Q: The target is glucokinase from Thermotoga maritima: MPKLKLIGVDLGGTTFSVGLVSEDGKILKKVTRDTLVENGKEDVIRRIAETILEVSDGEEAPYVGIGSPGSIDRENGIVRFSPNFPDWHNVPLTDELAKRTGKKVFLENDANAFVLGEKWFGAGRGHDHIVALTLGTGIGGGVVTHGYLLTGRDGIGAELGHVVVEPNGPMCNCGTRGCLEAVASATAIRRFLREGYKKYHSSLVYKLAGSPEKADAKHLFDAARQGDRFALMIRDRVVDALARAVAGYIHIFNPEIVIIGGGISRAGEILFGPLREKVVDYIMPSFVGTYEVVASPLVEDAGILGAASIIKERIGG

The starting nanobody, numbered sequentially like the target, is: EVQLVESGGGLVQPGGSLRLSCAASGFTFRWYDMYWVRQAPGKGLEWVSEISIDSGETKYPDSVKGRFTISRDNAKNTLYLQMNSLRPEDTAVYYCAREDYDYSSGEYTFDYRGQGTLVTVSS

Predicted complex (target, then binder):
Amino acid sequence: MPKLKLIGVDLGGTTFSVGLVSEDGKILKKVTRDTLVENGKEDVIRRIAETILEVSDGEEAPYVGIGSPGSIDRENGIVRFSPNFPDWHNVPLTDELAKRTGKKVFLENDANAFVLGEKWFGAGRGHDHIVALTLGTGIGGGVVTHGYLLTGRDGIGAELGHVVVEPNGPMCNCGTRGCLEAVASATAIRRFLREGYKKYHSSLVYKLAGSPEKADAKHLFDAARQGDRFALMIRDRVVDALARAVAGYIHIFNPEIVIIGGGISRAGEILFGPLREKVVDYIMPSFVGTYEVVASPLVEDAGILGAASIIKERIGG
Amino acid sequence: EVQLVESGGGLVQPGGSLRLSCAASGFTFRWYDMYWVRQAPGKGLEWVSEISIDSGETKYPDSVKGRFTISRDNAKNTLYLQMNSLRPEDTAVYYCAREDYDYSSGEYTFDYRGQGTLVTVSS
Repeated sequence: MPKLKLIGVDLGGTTFSVGLVSEDGKILKKVTRDTLVENGKEDVIRRIAETILEVSDGEEAPYVGIGSPGSIDRENGIVRFSPNFPDWHNVPLTDELAKRTGKKVFLENDANAFVLGEKWFGAGRGHDHIVALTLGTGIGGGVVTHGYLLTGRDGIGAELGHVVVEPNGPMCNCGTRGCLEAVASATAIRRFLREGYKKYHSSLVYKLAGSPEKADAKHLFDAARQGDRFALMIRDRVVDALARAVAGYIHIFNPEIVIIGGGISRAGEILFGPLREKVVDYIMPSFVGTYEVVASPLVEDAGILGAASIIKERIGG
Repeated sequence: EVQLVESGGGLVQPGGSLRLSCAASGFTFRWYDMYWVRQAPGKGLEWVSEISIDSGETKYPDSVKGRFTISRDNAKNTLYLQMNSLRPEDTAVYYCAREDYDYSSGEYTFDYRGQGTLVTVSS
């Protein structure tokens, strides 16, 4: 019997990507386009549809999964609103794309799509209790419990990046202080490095970056591996914040696995070693040995694989 | 709420010593550089000492260098100032302050400070 091919759409504010994905999670074809939100929603939808048809030309791929930023109505396939698409208000995205492609289209929030990608194609395979975080510009999260995506009453649950880990800490874009995102995101790391330059300008971080404006998480972790005192101070703050949050998720969800993706997760053991040790400091003894903390294996393809996994989740496979 | 509570001030003769303490609460003390500042009668705020989060760097102006020692205990959320060889010109209200950075001015501010503790150096 021929294996079904899956179409995953990773919709972003700057670019979108469409991938043709085998049933076992192999990306067979990928096309990336500029989103061009300024041209209006009709143009964006048309260009996504054209790219879907291009990627699936000559293939048996009747289903599309879309991961989108923002608030979504997953049952009706509607994007309620998104900061990435300021003129999008209750856009019936799945219906519009189905009309143009002749395919059945499913929609999920991008952070939830990430945990589904891990469940179906990544480190979450074979697990019914999964917590996943992406550490990028912001911090997205998703939860699978009893094998099902946790969505909450209004479909907006699992905002894992907004648990408070530092009382009266750094300001978060959500309007509060001390959120995990405000301490452990790529944006937070850049802010700490910019703030620290006046006092810590001799740090290896700035030598590696060439300037405080260019200093980022890569330079931080490279300097930390070499024993740079300032880099280790910031790494320790990031690790402490992550450990406090992860301990909370462990207590609340009793997961089999905690999966950490996004650009920061590529730091490797300079991040994960201390993180695993520090989590133990914050959990009840009964939870020791009940979970694993791992880096996501999906890397740069996580968005497309997450989107494709929506299909597997919705059609029971 | 951020709280800083200074103690240990008092009246002392020239050449004497005092140890000031500052109890911190309402924030994660170990992630912030800390300061002592002082205000003499009729004067503005004067920086007295600075300590990094790991105690690896301490800084003093020439007026107190060699006489004052800043330290911190991150486990107890406490900042200290050991003041030796005190002089009448050290008479001031001493404040413990948390570092805060203002991006618009590019300057550190000391808006997070306590009520202070009075040190009087007089024969």

A: All structures and binding outcomes here are computed predictions, with no experiments behind them.

Q: Assuming the Y35W, E50Y, E57Q, G106A mutant were built, would it beat the starting sequence at binding?

A: Probably not; they are predicted to be even, so the start remains the parent sequence. Binder Tyr35 and Glu50 give up a hydrogen bond and a salt bridge to target Lys199, and Glu57 its bridge to target Arg229. The new Tyr50 rests against Lys199, perhaps compensating.

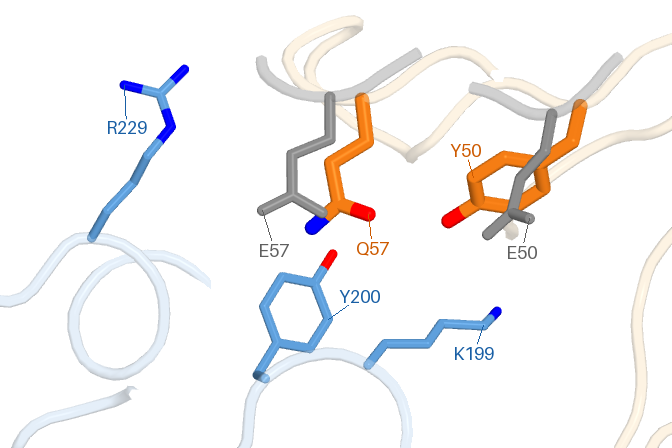
E57Q and E50Y near target Lys199, Tyr200 and Arg229, with old side chains gray, new ones orange and target residues blue. The close-ups each come from a single predicted structure, whose polar contacts are dashed; only those that persist from model to model count as bonds in the text.

Q: After G26Y, D54E, G56Y and G106Q, how well does this nanobody bind?

A: About as well as before, by prediction, so none is kept. Binder Tyr56 lies against target Tyr200, Arg229 and Met233, but binder position 54 trades its salt bridge with Arg229 for a backbone hydrogen bond, and position 106 loses its bond to target Lys198. Gains and losses may cancel.

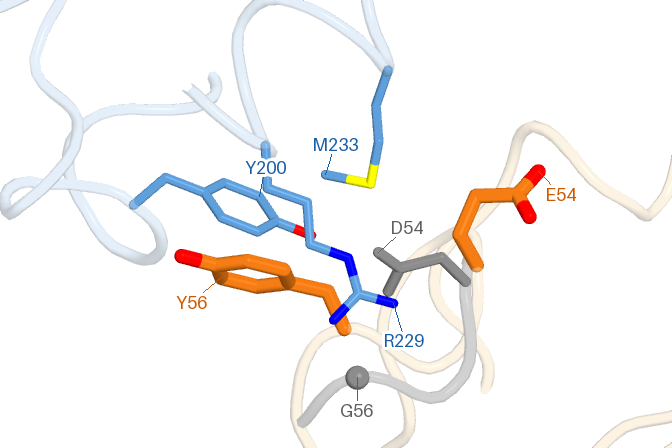
D54E and G56Y beside target Tyr200, Arg229 and Met233.

Q: If S55E, E57Y, Y101W and Y103E were made, would binding suffer?

A: No, predicted binding improves slightly, making this the parent sequence. Binder position 57 exchanges its salt bridge for aromatic packing against target Lys199. Binder Trp101 still meets target Glu195, while Glu55 has no stable partner. Binder Glu103 loses tyrosine's hydrogen bond to Glu195 and brings a like charge near it, so the contacts do not clearly explain the gain.

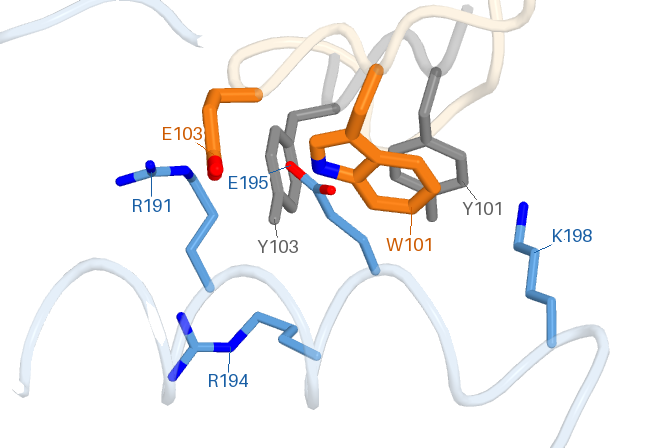
Y103E and Y101W with target Arg191, Arg194, Glu195 and Lys198.

Q: Will the target be bound less tightly after D100Q, W101R and Y108Q?

A: No, about equally tightly in the predictions, and the parent sequence stands. Binder Arg101 keeps the packing against target Glu195. Binder Gln108 loses tyrosine's hydrogen bond to that residue's backbone and most of its packing, which new hydrogen bonds from the binder's CDR1 loop may offset.

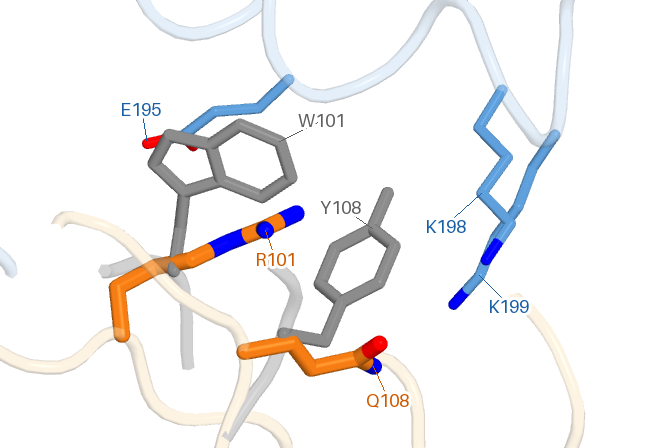
Y108Q and W101R near target Glu195, Lys198 and Lys199.

Q: Does the E55S, K59E, W101Y mutant retain, exceed or fall short of the parent sequence's binding?

A: It is predicted to retain it, and is set aside. Binder positions 55 and 59 make no lasting contact, and either aromatic ring at 101 sits against target Glu195. A salt bridge appears between binder Arg30 and target Asp240, without a net benefit.

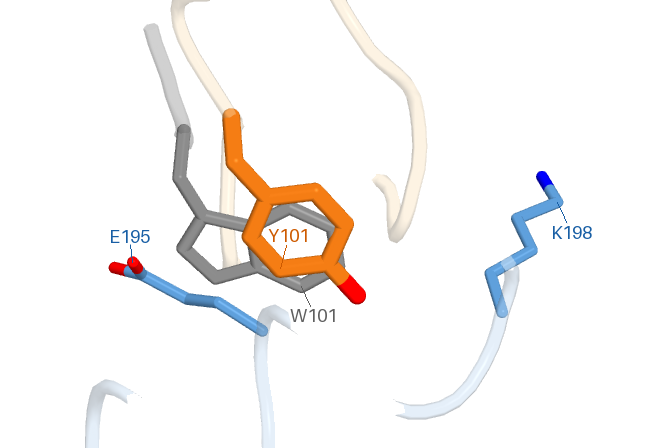
W101Y beside target Glu195 and Lys198.

Q: Assuming the G26M, W31R mutant were built, would it outdo the parent sequence?

A: Probably not; predicted binding falls far short, and both replacements are dropped. In the parent sequence, Gly26 makes a backbone hydrogen bond to target Asn168, and Trp31 spreads across target Glu166, Asp236, Arg237 and Asp240. The mutant cannot be placed reliably. Since position 26 accepts tyrosine in an earlier mutant, losing the broad tryptophan ring is the likelier cause.

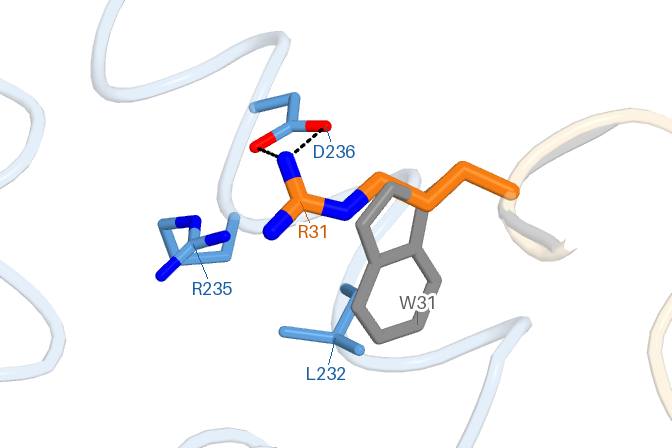
W31R, with the old binder overlaid on the new pose, near target Leu232, Arg235 and Asp236.

Q: After T28I, I53T, E55S, W101Y and G106D, how well does it bind?

A: Better than before, the prediction says, and all five carry forward. Binder Ile28 settles against target Glu166 and Pro167, which threonine only grazes; a larger nonpolar side chain plausibly suits the proline ring. Binder Thr53 keeps contact with target Met233, and binder Arg30 pairs with target Asp240, though close to target Arg244. Binder positions 106 and 107 lose bonds to target Lys198. No single replacement can be credited.

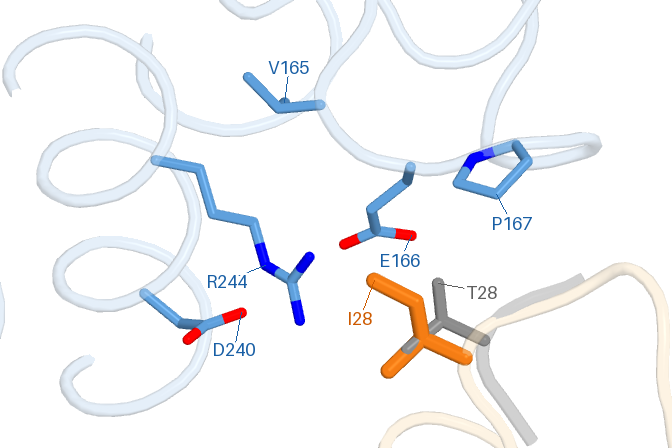
T28I with target Glu166, Pro167, Asp240 and Arg244.

Q: If Y32T and D54W were made, would binding suffer?

A: Yes, modelled binding suffers badly, so the parent sequence stays. Its Asp54 forms a salt bridge with target Arg229 and touches Met233, while its Tyr32 skims the target loop around Asn168. The mutant has no trustworthy binding position. Lost charge, added bulk or poorer support for CDR1 could each be responsible.

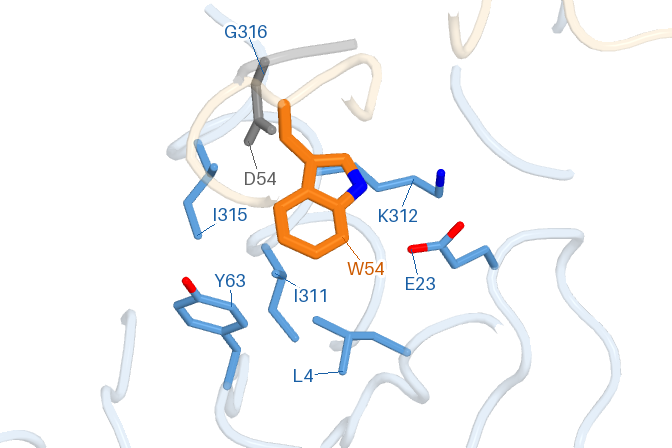
D54W, with the old binder overlaid on the new pose, near target Tyr63, Ile311 and Ile315.

Q: Will the target be bound less tightly after T53H and D106G?

A: Yes, far less tightly by prediction, and neither is kept. Binder His53 retains contact with target Met233 and adds Tyr200, while binder position 106 has no steady partner either way. These contacts do not explain the drop.

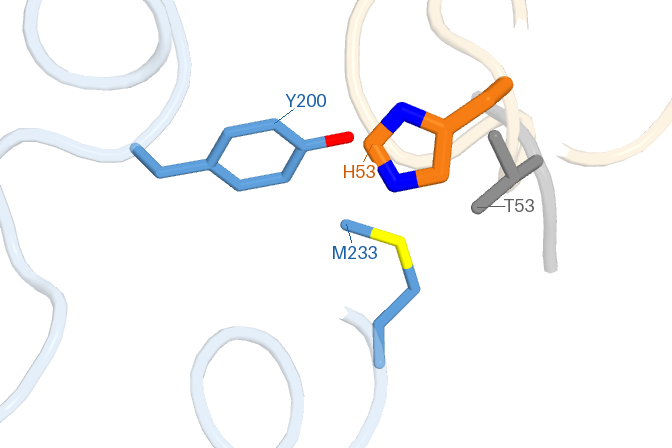
T53H beside target Tyr200 and Met233.

Q: Does the T53L, K59E, D106G, Y112H mutant retain, exceed or fall short of the parent sequence's binding?

A: It slightly exceeds it in the predictions and becomes the parent sequence. Binder Leu53 lies against target Met233, a natural hydrophobic pairing, and the other three new residues make no lasting contact. D106G appears here too, which suggests that histidine at 53 is the previous mutant's problem.

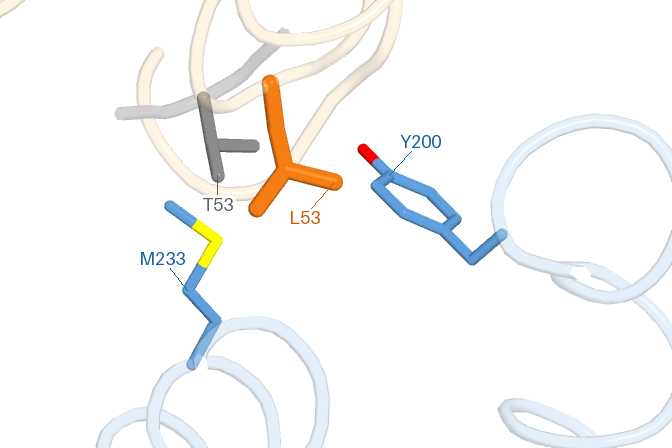
T53L beside target Tyr200 and Met233.

Q: Assuming the E103Y mutant were built, would it bind better than the parent sequence?

A: Probably not; they are computed to be level, so binder Glu103 stays. Tyrosine loses the salt bridge to target Arg194 but still leans on target Arg191. That bridge therefore seems dispensable, at least with a ring in its place.

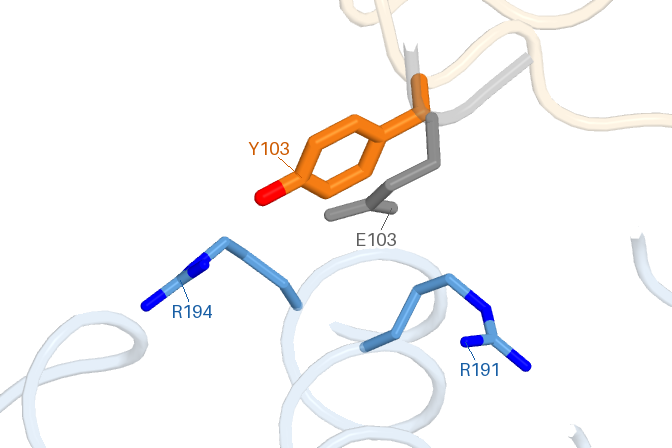
E103Y with target Arg191 and Arg194.

Q: After I28V and H112Y, how well does the nanobody bind?

A: It is expected to bind less well, so the parent sequence is unchanged. Binder Val28, one carbon smaller, keeps target Glu166 but loses Pro167, while binder Tyr112 merely brushes target Arg177. A hydrogen bond from binder Tyr35 to target Lys199 does not make up the difference. Reaching the proline may matter, although the replacements are not tested separately.

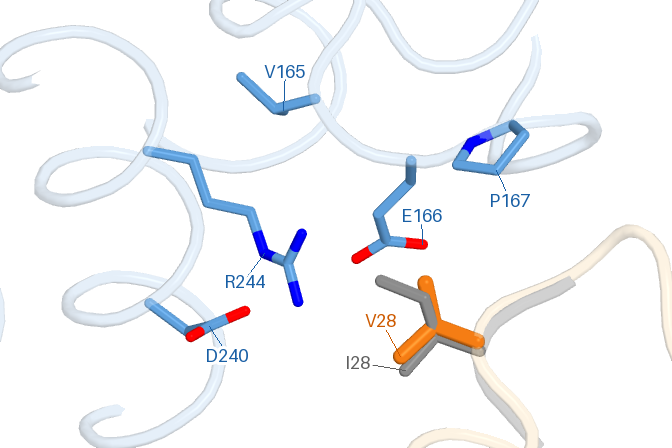
I28V near target Val165, Glu166 and Pro167.

Q: If D33S were made, would binding suffer?

A: No, predicted binding improves slightly, and the replacement is kept. Binder Ser33 rests against target Lys199 instead of forming a salt bridge, and binder Glu50 gains a bridge to target Lys198. With binder Glu50 and Glu99 both pairing with Lys199, a third acid may be redundant and costly to strip of water.

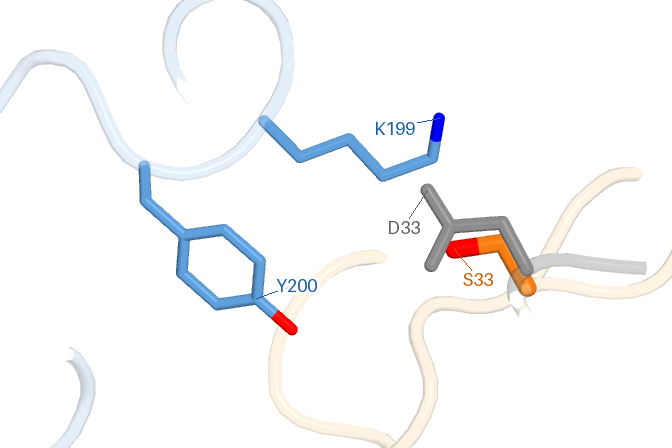
D33S beside target Lys199 and Tyr200.

Q: Will the target be bound less tightly after E103P?

A: Yes, much less tightly according to the prediction, so it is rejected. Binder Glu103 contacts target Arg191 and pairs with Arg194, whereas the mutant finds no dependable placement. Because tyrosine does without that salt bridge, the likelier cause is proline's constrained backbone distorting the CDR3 loop.

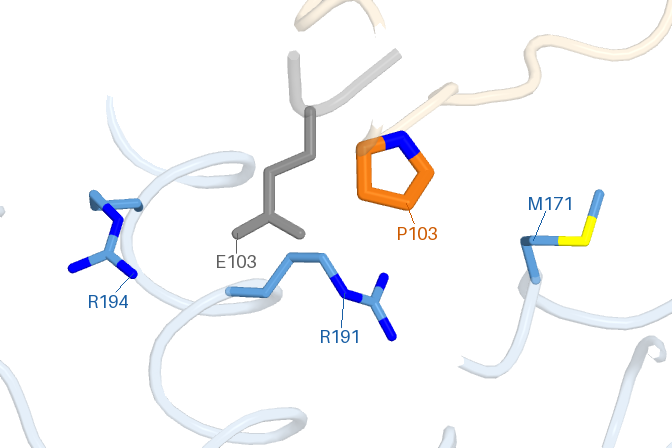
E103P with target Met171, Arg191 and Arg194.

Q: Which design comes out best overall?

A: The parent sequence that includes D33S: EVQLVESGGGLVQPGGSLRLSCAASGFIFRWYSMYWVRQAPGKGLEWVSEISLDSGYTEYPDSVKGRFTISRDNAKNTLYLQMNSLRPEDTAVYYCAREDYDESSGEYTFDHRGQGTLVTVSS

It differs from the start by T28I, D33S, I53L, E57Y, K59E, Y103E and Y112H. Its predicted binding is far better, with moderate confidence in the modelled interface.

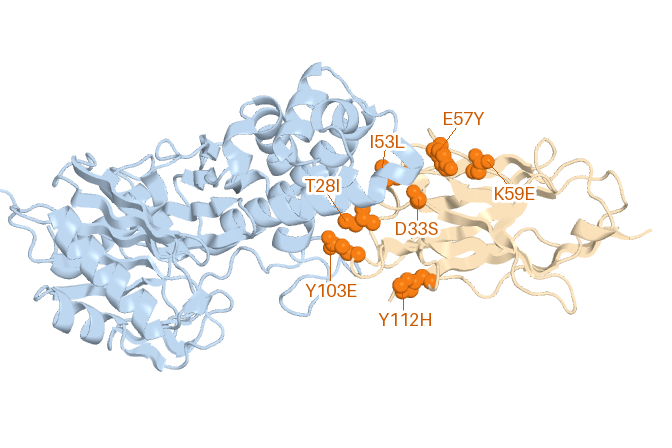
The final complex, with the target pale blue, the binder pale orange and side chains that differ from the start as orange spheres.

Q: What does this target want from a binder?

A: The predictions favor nonpolar packing alongside selected charge pairs. In the binder's CDR1, that means isoleucine at 28 reaching target Pro167, and tryptophan at 31 across target Asp236, Arg237 and Asp240. In CDR2, they favor leucine at 53 against target Met233, and aspartate at 54 bonding to target Arg229 and Tyr200.

Target Lys199 is a hub, met by binder acids at 50 and 99, an aromatic ring at 57 and a small neutral serine at 33. In CDR3, tyrosines at 101 and 108 engage target Glu195, though both positions appear tolerant, and either glutamate or tyrosine at 103 suits target Arg191.

The predictions argue against proline at binder position 103. They also caution against arginine at 31, histidine at 53, valine at 28, and Y32T with D54W, though that evidence comes from combined replacements.